A leucine on a helix of our target, a cysteine dioxygenase from Actinomycetota, lay beneath a cluster of side chains from a 66-residue minibinder. Nothing here came from a binding measurement; every structure and every effect was predicted.

The target sequence: MLSTPVFSGPTRPRSTSRSVSTLPTRLRPPDLLRITDQGASDVLEGRFDHLLPGGGLWPTDERWATRLHSDDDLDVWLISWVPERSTELHDHAGSLGALTVLSGSLLEYRWAGTELKERHLDAGDQAAFPLGWVHDVMHDPASNTTGPTLSVHAYSPPLTAMSYYEVTERATLRRTRSELTAEPEKATR

The starting binder: MPRSTAENVARFMAKRLRRQGLARSAEELDRIAAAAVRRVLRGFDDDSFPAFRREFRRLLRLLRRR

The two are predicted to dock like this:
């Protein structure tokens, strides 16, 4: 159960959609949720210790991210979150995304058309991000946790760009910039 | 009282077990989480990630074996 690699084997879900012409390797949101759940378990079991800073100890004083897996259809990342930093409002361009929280808590603000809505994601919680999802994500300041928040994220296809936004006084989104980047959820503030 | 890394990981594992259908009730999930926390904390007094992972993995294997 817990020892199965998240990215290997013939049991990897198919990414094709029967209702829309898609690439044969495109993964769907339920697949991404399952992948992040397994990835968090694999991190816990030590499968990625060689990718963690400090010989397996989690840095507590700075934000970091490391890529756990990459192929033509999928990127998987482990991300740490420290207080007082956020990603700014952003999207994931043409990539679907998902996350599972391994430790700590995240606070998410999502654009809901006329306002931002907040969501708290505690250890073990999951979220999926369809195309067009615009959100700002940060360590939950209401979190009562001694260490940094850790989460595992998956994107399909692999992330290549993100656009950033701000909410105007008229309750609309205004794009402020776009970046070509493969690193998700960068803390910019 | 801040939640320790061990407690956070126990919560993650309980929710993962629920998603996989390995435990059938909220009571069973609470029992698994409580046992995991007690075992990890009894194994060491600090929040060293490698040590707690070793103890937590042992606990999960024991709980899955009947």
């Amino acid at each position: 159960m817990l020892s199965t690699p998240v990215f290997s084997g013939p049991t990897r879900p198919r990414s094709t959609s029967r209702s829309v012409s898609t690439l044969p390797t495109r993964l769907r949101p339920p697949d991404l949720l399952r992948i992040t759940d397994q990835g968090a378990s694999d991190v816990l079991e030590g499968r990625f210790d060689h990718l963690l800073p400090g010989g397996g100890l989690w840095p507590t004083d700075e934000r970091w991210a490391t890529r756990l897996h990459s192929d033509d259809d999928l990127d998987v990342w482990l991300i740490s979150w420290v207080p007082e930093r956020s990603t700014e409002l952003h999207d994931h361009a043409g990539s679907l995304g998902a996350l599972t929280v391994l430790s700590g808590s995240l606070l998410e603000y999502r654009w809901a058309g006329t306002e931002l809505k907040e969501r708290h994601l505690d250890a073990g919680d999951q979220a999926a991000f369809p195309l067009g999802w615009v959100h700002d994500v940060m360590h939950d300041p209401a979190s009562n946790t001694t260490g940094p928040t850790l989460s595992v994220h998956a994107y399909s296809p692999p992330l290549t760009a993100m656009s950033y936004y701000e909410v105007t006084e008229r309750a609309t989104l205004r794009r402020t910039r776009s970046e070509l980047t493969a690193e998700p959820e960068k803390a910019t503030r | 009282m801040p939640r320790s890394t061990a407690e956070n990981v126990a919560r993650f594992m309980a929710k993962r077990l629920r998603r996989q259908g390995l435990a059938r009730s909220a009571e069973e999930l609470d029992r698994i989480a409580a046992a995991a926390v007690r075992r990890v904390l009894r194994g060491f007094d600090d929040d060293s990630f490698p040590a707690f992972r070793r103890e937590f993995r042992r606990l999960l294997r024991l709980l899955r074996r009947r």

That leucine was the target's Leu44, and the binder's first and third helices both leaned on it. The first helix also reached the target's acidic residues Asp37, Asp122 and Asp125, while the binder's N-terminus lay along the target's loop from Asn144 to Thr146. Each design was made from the best one so far, the reference, and compared with it.

We began with Leu17Ile, in the binder's first helix, where the leucine had no lasting contact with the target. The design scored level with the reference, which stayed. Isoleucine made no lasting contact either, and although the binder shifted and lost its Arg53 salt bridge to the target's Asp49, the exchange of greasy side chains seemed to be tolerated.

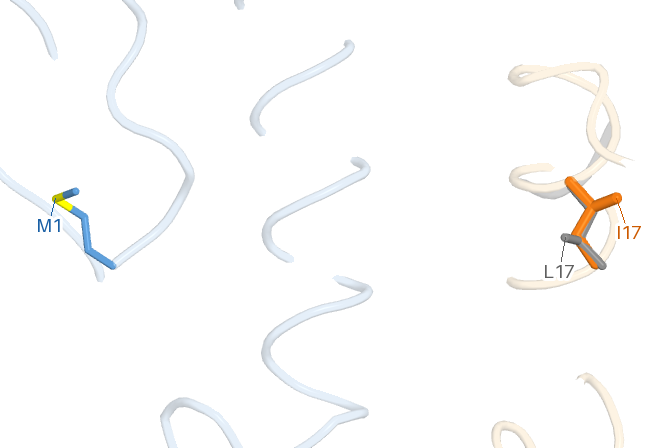
Leu17Ile near the target's Met1, with the old side chain gray, the new one orange and target residues blue. Each close-up shows one of several predicted models, with close polar atoms joined by dashes; a bond that most other predictions lack is treated as absent in the text.

Next came Ser4Thr, Thr5Ala and Ser48Thr together. Ser4 and Thr5 grazed the target's Thr146, and Ser48 had no steady partner. Predicted affinity was essentially unchanged, and none was kept. The replacements engaged the target just as lightly, which probably left little to gain or lose.

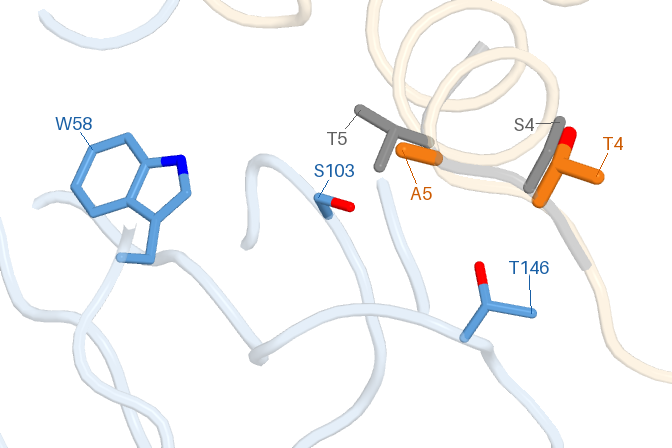
Thr5Ala and Ser4Thr with the target's Trp58, Ser103 and Thr146.

Another design combined Phe12Ser, Ser48Leu and Arg57Asn. Phe12 rested against the target's Ala40, Ser41, Thr100, Leu102 and Gly124, Arg57 hydrogen-bonded to the backbone of its Leu44 and Glu45, and Ser48 was free. This scored far below the reference. No reliable binding position emerged. Serine could hardly fill the space of an aromatic ring, so I suspected position 12, though any of the three could have contributed.

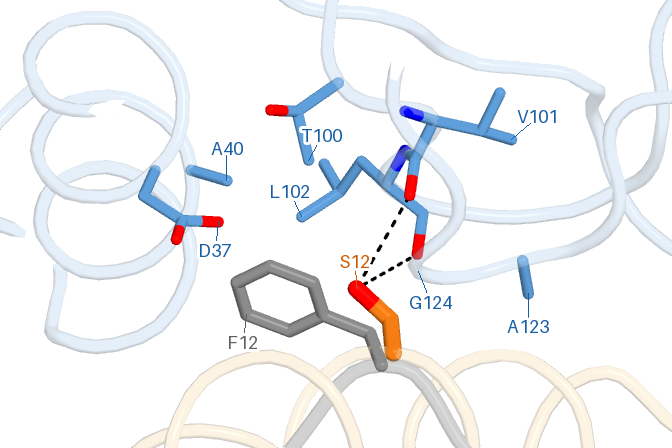
Phe12Ser amid target residues including Ala40, Thr100, Leu102 and Gly124.

Pro2Asn replaced a proline that lay against the target's Thr145 and Thr146. It scored about even with the reference and was left behind. The asparagine leaned on the target's Asn144 instead. Some backbone hydrogen bonds to that loop disappeared while the binder's Arg11 and Lys15 gained salt bridges to the target's Asp122, perhaps an even trade.

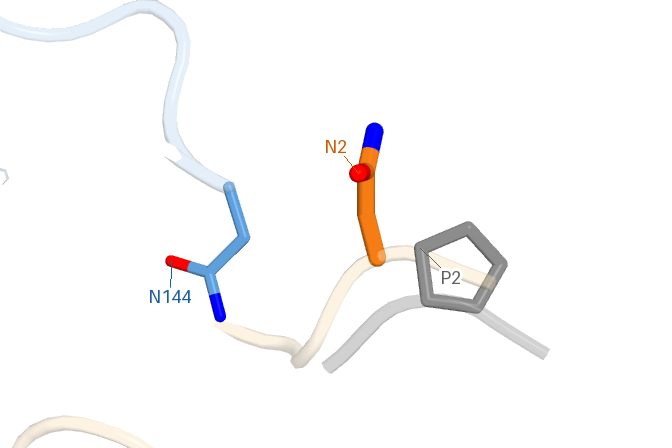
Pro2Asn beside the target's Asn144, with the old binder laid onto the new pose.

With Leu22Arg we came to a binder loop residue that had no regular partner on the target. No real change in affinity was expected, and the reference stood. Arginine found no partner either, so its charge apparently had nothing to act on.

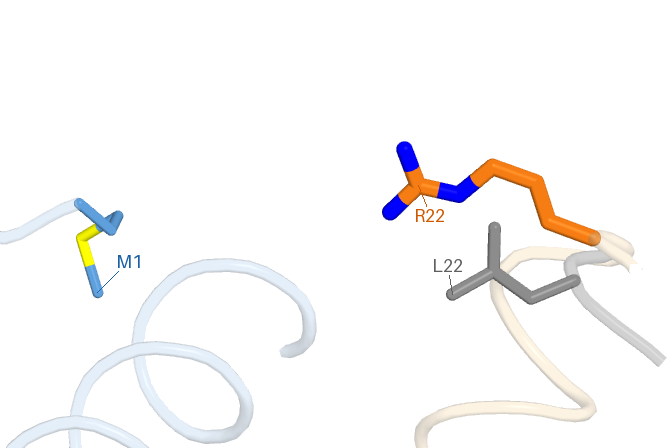
Leu22Arg with the target's Met1.

Arg19Gln altered a first-helix residue that formed a salt bridge with the target's Asp37, hydrogen-bonded to the backbone of Gly124 and lay against Gln126. This single mutation was expected to reduce affinity sharply. The binder could no longer be placed with confidence. Glutamine is shorter and neutral, so the likely lesson was that tying the target's helix to its strands took arginine's reach and charge.

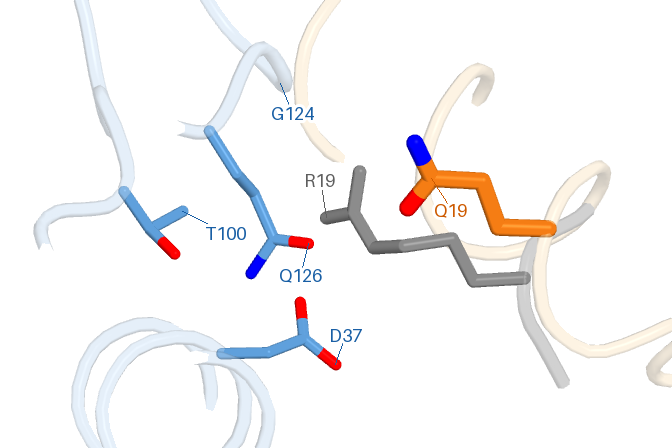
Arg19Gln with the target's Asp37, Thr100, Gly124 and Gln126.

Phe12Ser, Lys15Phe and Arg19Tyr then changed one face of that helix. Besides the Phe12 and Arg19 contacts we have met, this involved Lys15, which paired with the target's Asp125, hydrogen-bonded to the Ala123 backbone and touched Gly124. The design fell far below the reference, with no dependable placement. Removing a well-seated ring and two positive charges beside an acidic surface plausibly explained it, but their shares could not be separated.

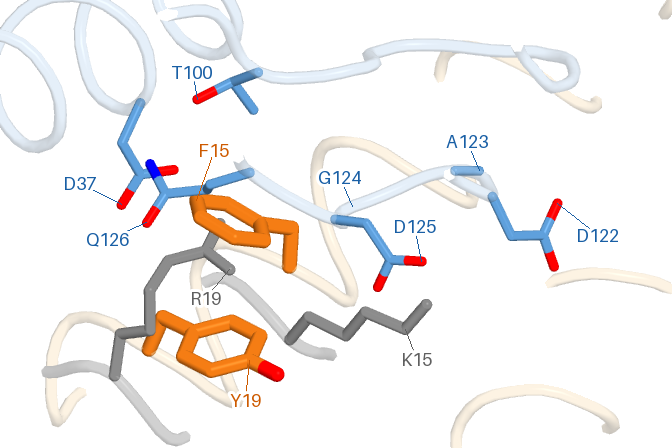
Arg19Tyr and Lys15Phe, laid onto the earlier pose, near the target's Asp37, Asp122, Gly124 and Asp125.

Then came Arg16Tyr, Arg19Ala and Phe56Leu. Both arginines formed salt bridges with the target's Asp37, Arg16 also met its Gln38 and Ser41, and Phe56 sat on its Leu44. A large drop in affinity was expected, and the arrangement of the complex was uncertain. Asp37 had been deprived of both partners, although the earlier glutamine suggested that losing Arg19 alone might have sufficed.

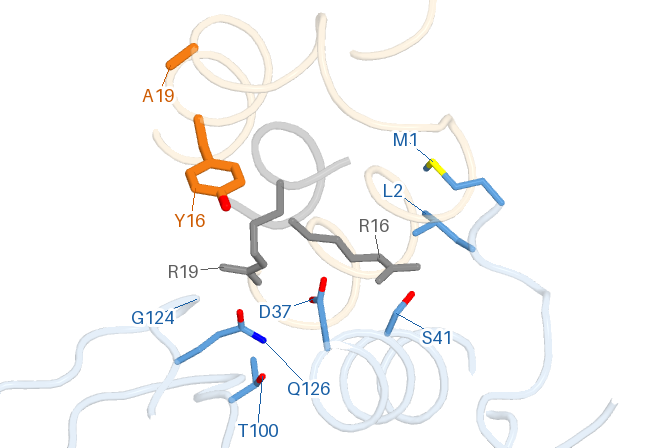
Arg16Tyr and Arg19Ala, laid onto the earlier pose, near the target's Asp37, Ser41, Gly124 and Gln126.

Met1Pro, Phe52Met and Phe56Tyr went in together. The backbone of the binder's Met1 hydrogen-bonded to the target's Asn144, Phe52 had no stable contact, and Phe56 covered the target's Leu44. This design scored above the reference and replaced it, carrying all three forward. Tyr56 kept the Leu44 contact, extended to the target's Glu45 and hydrogen-bonded to its Ser41, while Pro1 only brushed Asn144 and Met52 found no steady partner. A ring with a hydroxyl suited this greasy spot with a polar rim, making tyrosine my preferred explanation, though it was never tested alone.

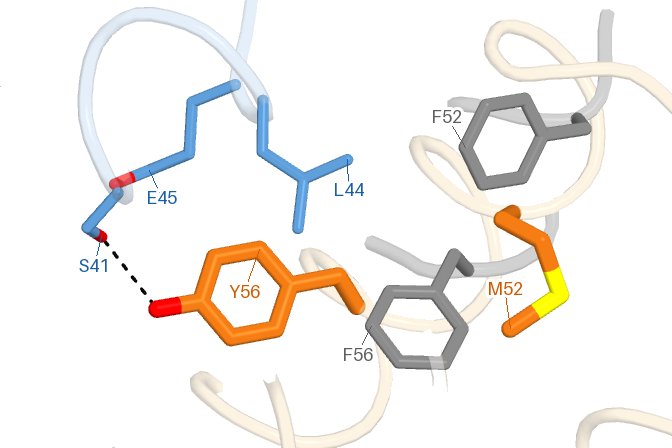
Phe56Tyr and Phe52Met with the target's Ser41, Leu44 and Glu45.

Asn8Ile changed a first-helix residue that touched the target's Ser103 and hydrogen-bonded to Thr145 and the Gly104 backbone. It was expected to reduce affinity, so the asparagine stayed. Isoleucine rested on Thr145 but made neither hydrogen bond, presumably leaving polar groups on the target unsatisfied.

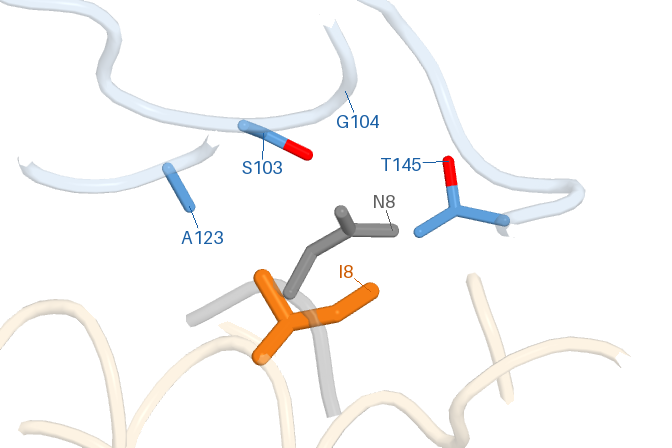
Asn8Ile with the target's Ser103, Gly104, Ala123 and Thr145.

The same asparagine changed in Asn8Glu, accompanied by Pro50Glu at a third-helix position without steady target contacts. The pair was expected to enhance affinity and gave us a new reference. Glu8 retained the hydrogen bond to the target's Gly104 backbone and lay against Thr145, consistent with a need for a polar group there. Glu50 stayed clear of the target, but replacing a proline could have affected its helix, so the credit remained shared.

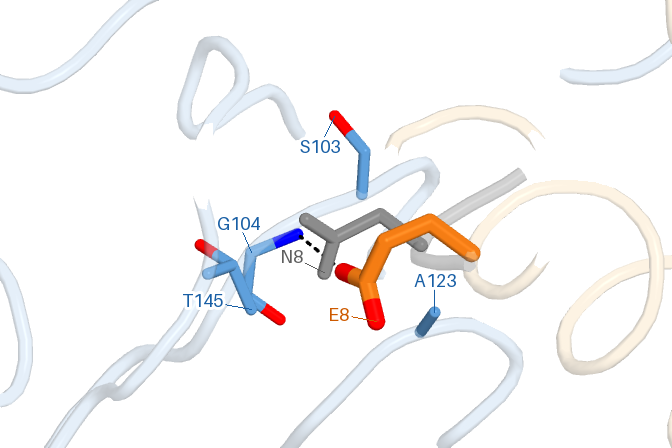
Asn8Glu with the target's Ser103, Gly104, Ala123 and Thr145.

Arg53Met addressed a third-helix arginine that lay across the target's Leu44 and formed a salt bridge with its Asp49. The result scored far below the reference. Methionine held neither contact, and the binder moved. A long, flexible side chain was apparently insufficient without the charged tip.

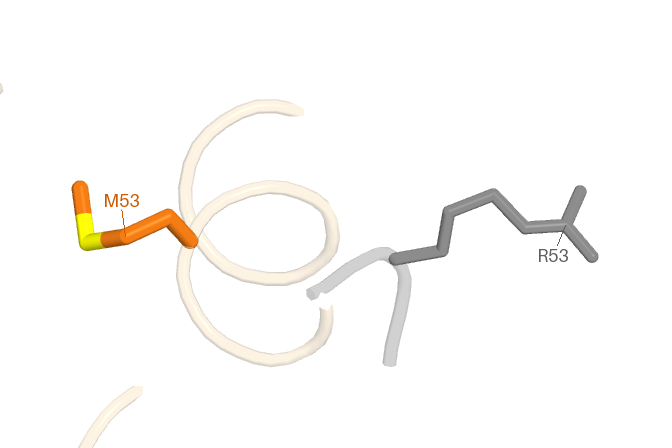
Arg53Met, with the old binder laid onto the new pose.

Thr5Val changed a residue at the start of the first helix that skimmed the target's Thr146 and Gly147. The design scored above the reference, and valine was carried forward. It still touched only lightly, now reaching the target's Pro148 as well, and the binder's Phe12 regained a contact with the target's Thr100. Trading a hydroxyl for a methyl may have suited the neighboring proline, with a bulk that the earlier alanine lacked, but such faint contacts offered only a partial explanation.

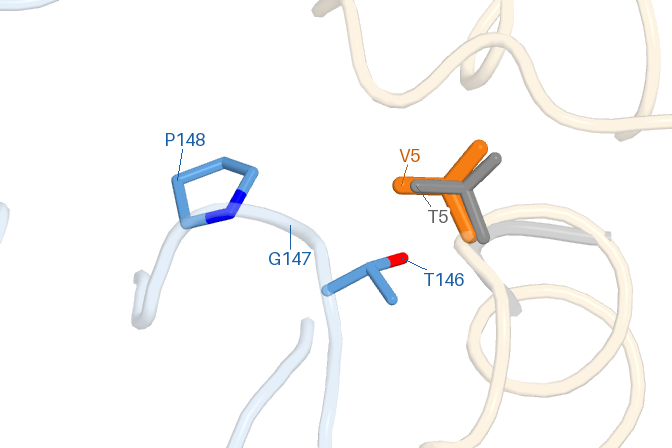
Thr5Val with the target's Thr146, Gly147 and Pro148.

In Glu55Gln, the original third-helix residue had no persistent contact with the target. Affinity was expected to fall steeply, and the mutation was discarded. Glutamine had no such contact either, and the only loss noted was between the binder's Val9 and the target's Leu44. The contacts did not account for so large an effect.

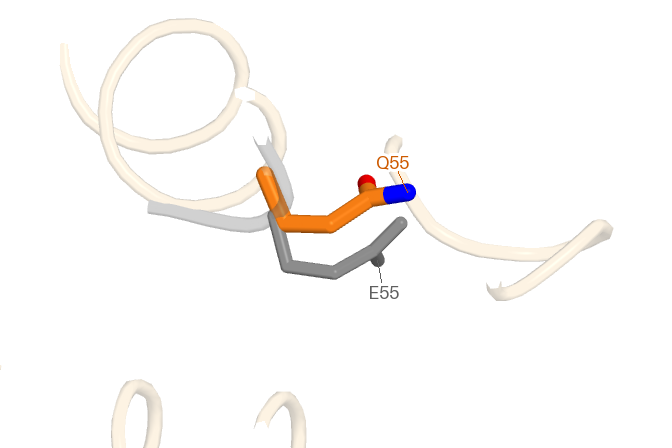
Glu55Gln, with no target residue close enough to be drawn.

Ser4Thr, Ser48Ala and Arg53Lys formed another design. Ser4 grazed the target's Thr146, Ser48 was unpartnered, and Arg53 held the target's Leu44 and Asp49. It scored below the reference and was set aside. Lysine preserved both contacts, Thr4 still grazed Thr146, and Ala48 brushed the target's Gly147 and Pro148. However, the binder's Glu50 came close to the like-charged Asp49, and its Arg16 lost some hold on the target's helix. Either might have mattered, and neither could be traced to one mutation.

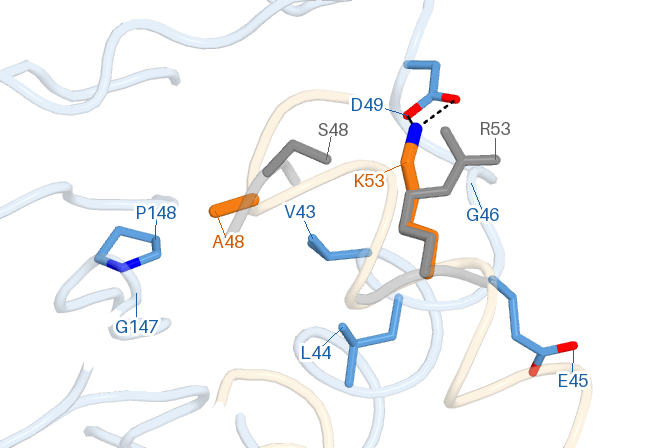
Arg53Lys and Ser48Ala near the target's Leu44, Asp49, Gly147 and Pro148.

Arg53Tyr returned to that arginine spanning the target's Leu44 and Asp49. A marked reduction in affinity was expected, so the reference held. The ring lay against Leu44 and the target's Glu45, but the salt bridge was gone and the binder shifted. As with methionine, nonpolar bulk seemed a poor substitute for positive charge.

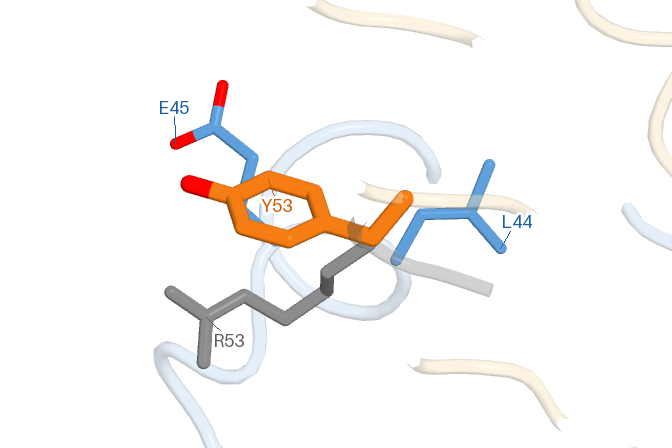
Arg53Tyr with the target's Leu44 and Glu45, the old binder laid onto the new pose.

Phe49Ile changed a third-helix ring nestled among the target's Val43, Leu52, Trp58 and Leu150. This design landed far below the reference. Isoleucine lost those contacts and merely grazed the target's Leu44. Being hydrophobic was not enough, probably because the shorter, branched side chain could not reach into the pocket.

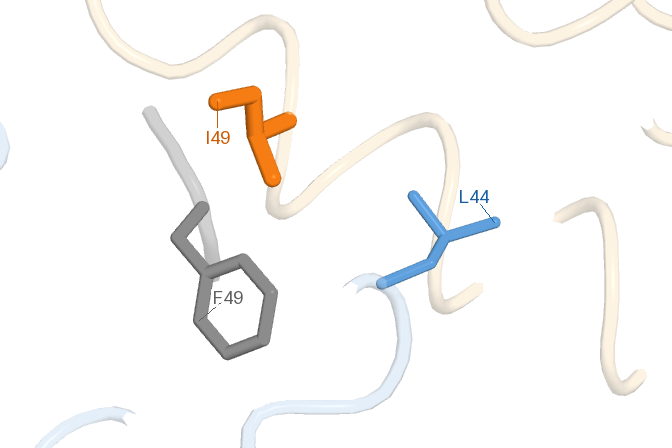
Phe49Ile beside the target's Leu44, with the old binder laid onto the new pose.

Arg42Pro, Arg53Lys and Leu59Ala were tried together. Of the original residues, only Arg53 steadily engaged the target, at Leu44 and Asp49. The combination was expected to reduce affinity and was not adopted. Lysine again kept both contacts, while Pro42 and Ala59 made none, and the binder's Met52 slipped off the target's Leu44. Proline may have disturbed the second helix, or lysine may have been an imperfect stand-in; this design could not distinguish them.

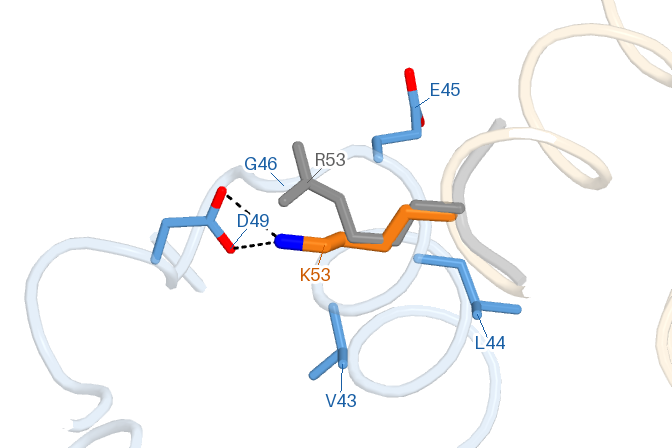
Arg53Lys among the target's Val43, Leu44, Glu45, Gly46 and Asp49.

The best design overall was therefore the one that added Thr5Val to Met1Pro, Phe52Met, Phe56Tyr, Asn8Glu and Pro50Glu. It scored far above the starting binder, with a confidently predicted interface.

Its sequence: PPRSVAEEVARFMAKRLRRQGLARSAEELDRIAAAAVRRVLRGFDDDSFEAMRREYRRLLRLLRRR

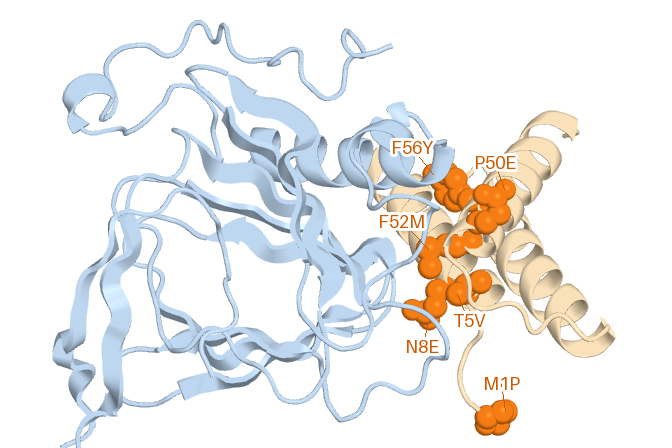
The final complex, with the target pale blue, the binder pale orange and side chains that differ from the start as orange spheres.

So what did this target want? The predictions favored a binder that surrounded the target's Leu44, here with Val9, Phe12, Met52, Arg53 and Tyr56. They favored an aromatic ring at binder position 49, in the pocket by the target's Trp58, and probably another at 12. They also favored positive charge facing the target's aspartates, most clearly Arg19 at Asp37 and Arg53 at Asp49, with Arg11, Lys15 and Arg16 adding salt bridges. At the binder's edges, the preferences were valine at 5 and, less certainly, a hydrogen-bonding side chain at 8 and tyrosine at 56.

The predictions went against neutralizing Arg19 or Arg53, shrinking the rings at 12 and 49, or putting a purely greasy residue at 8. And the binder's Glu55 was best left alone, a reminder that a residue could matter without steadily touching the target.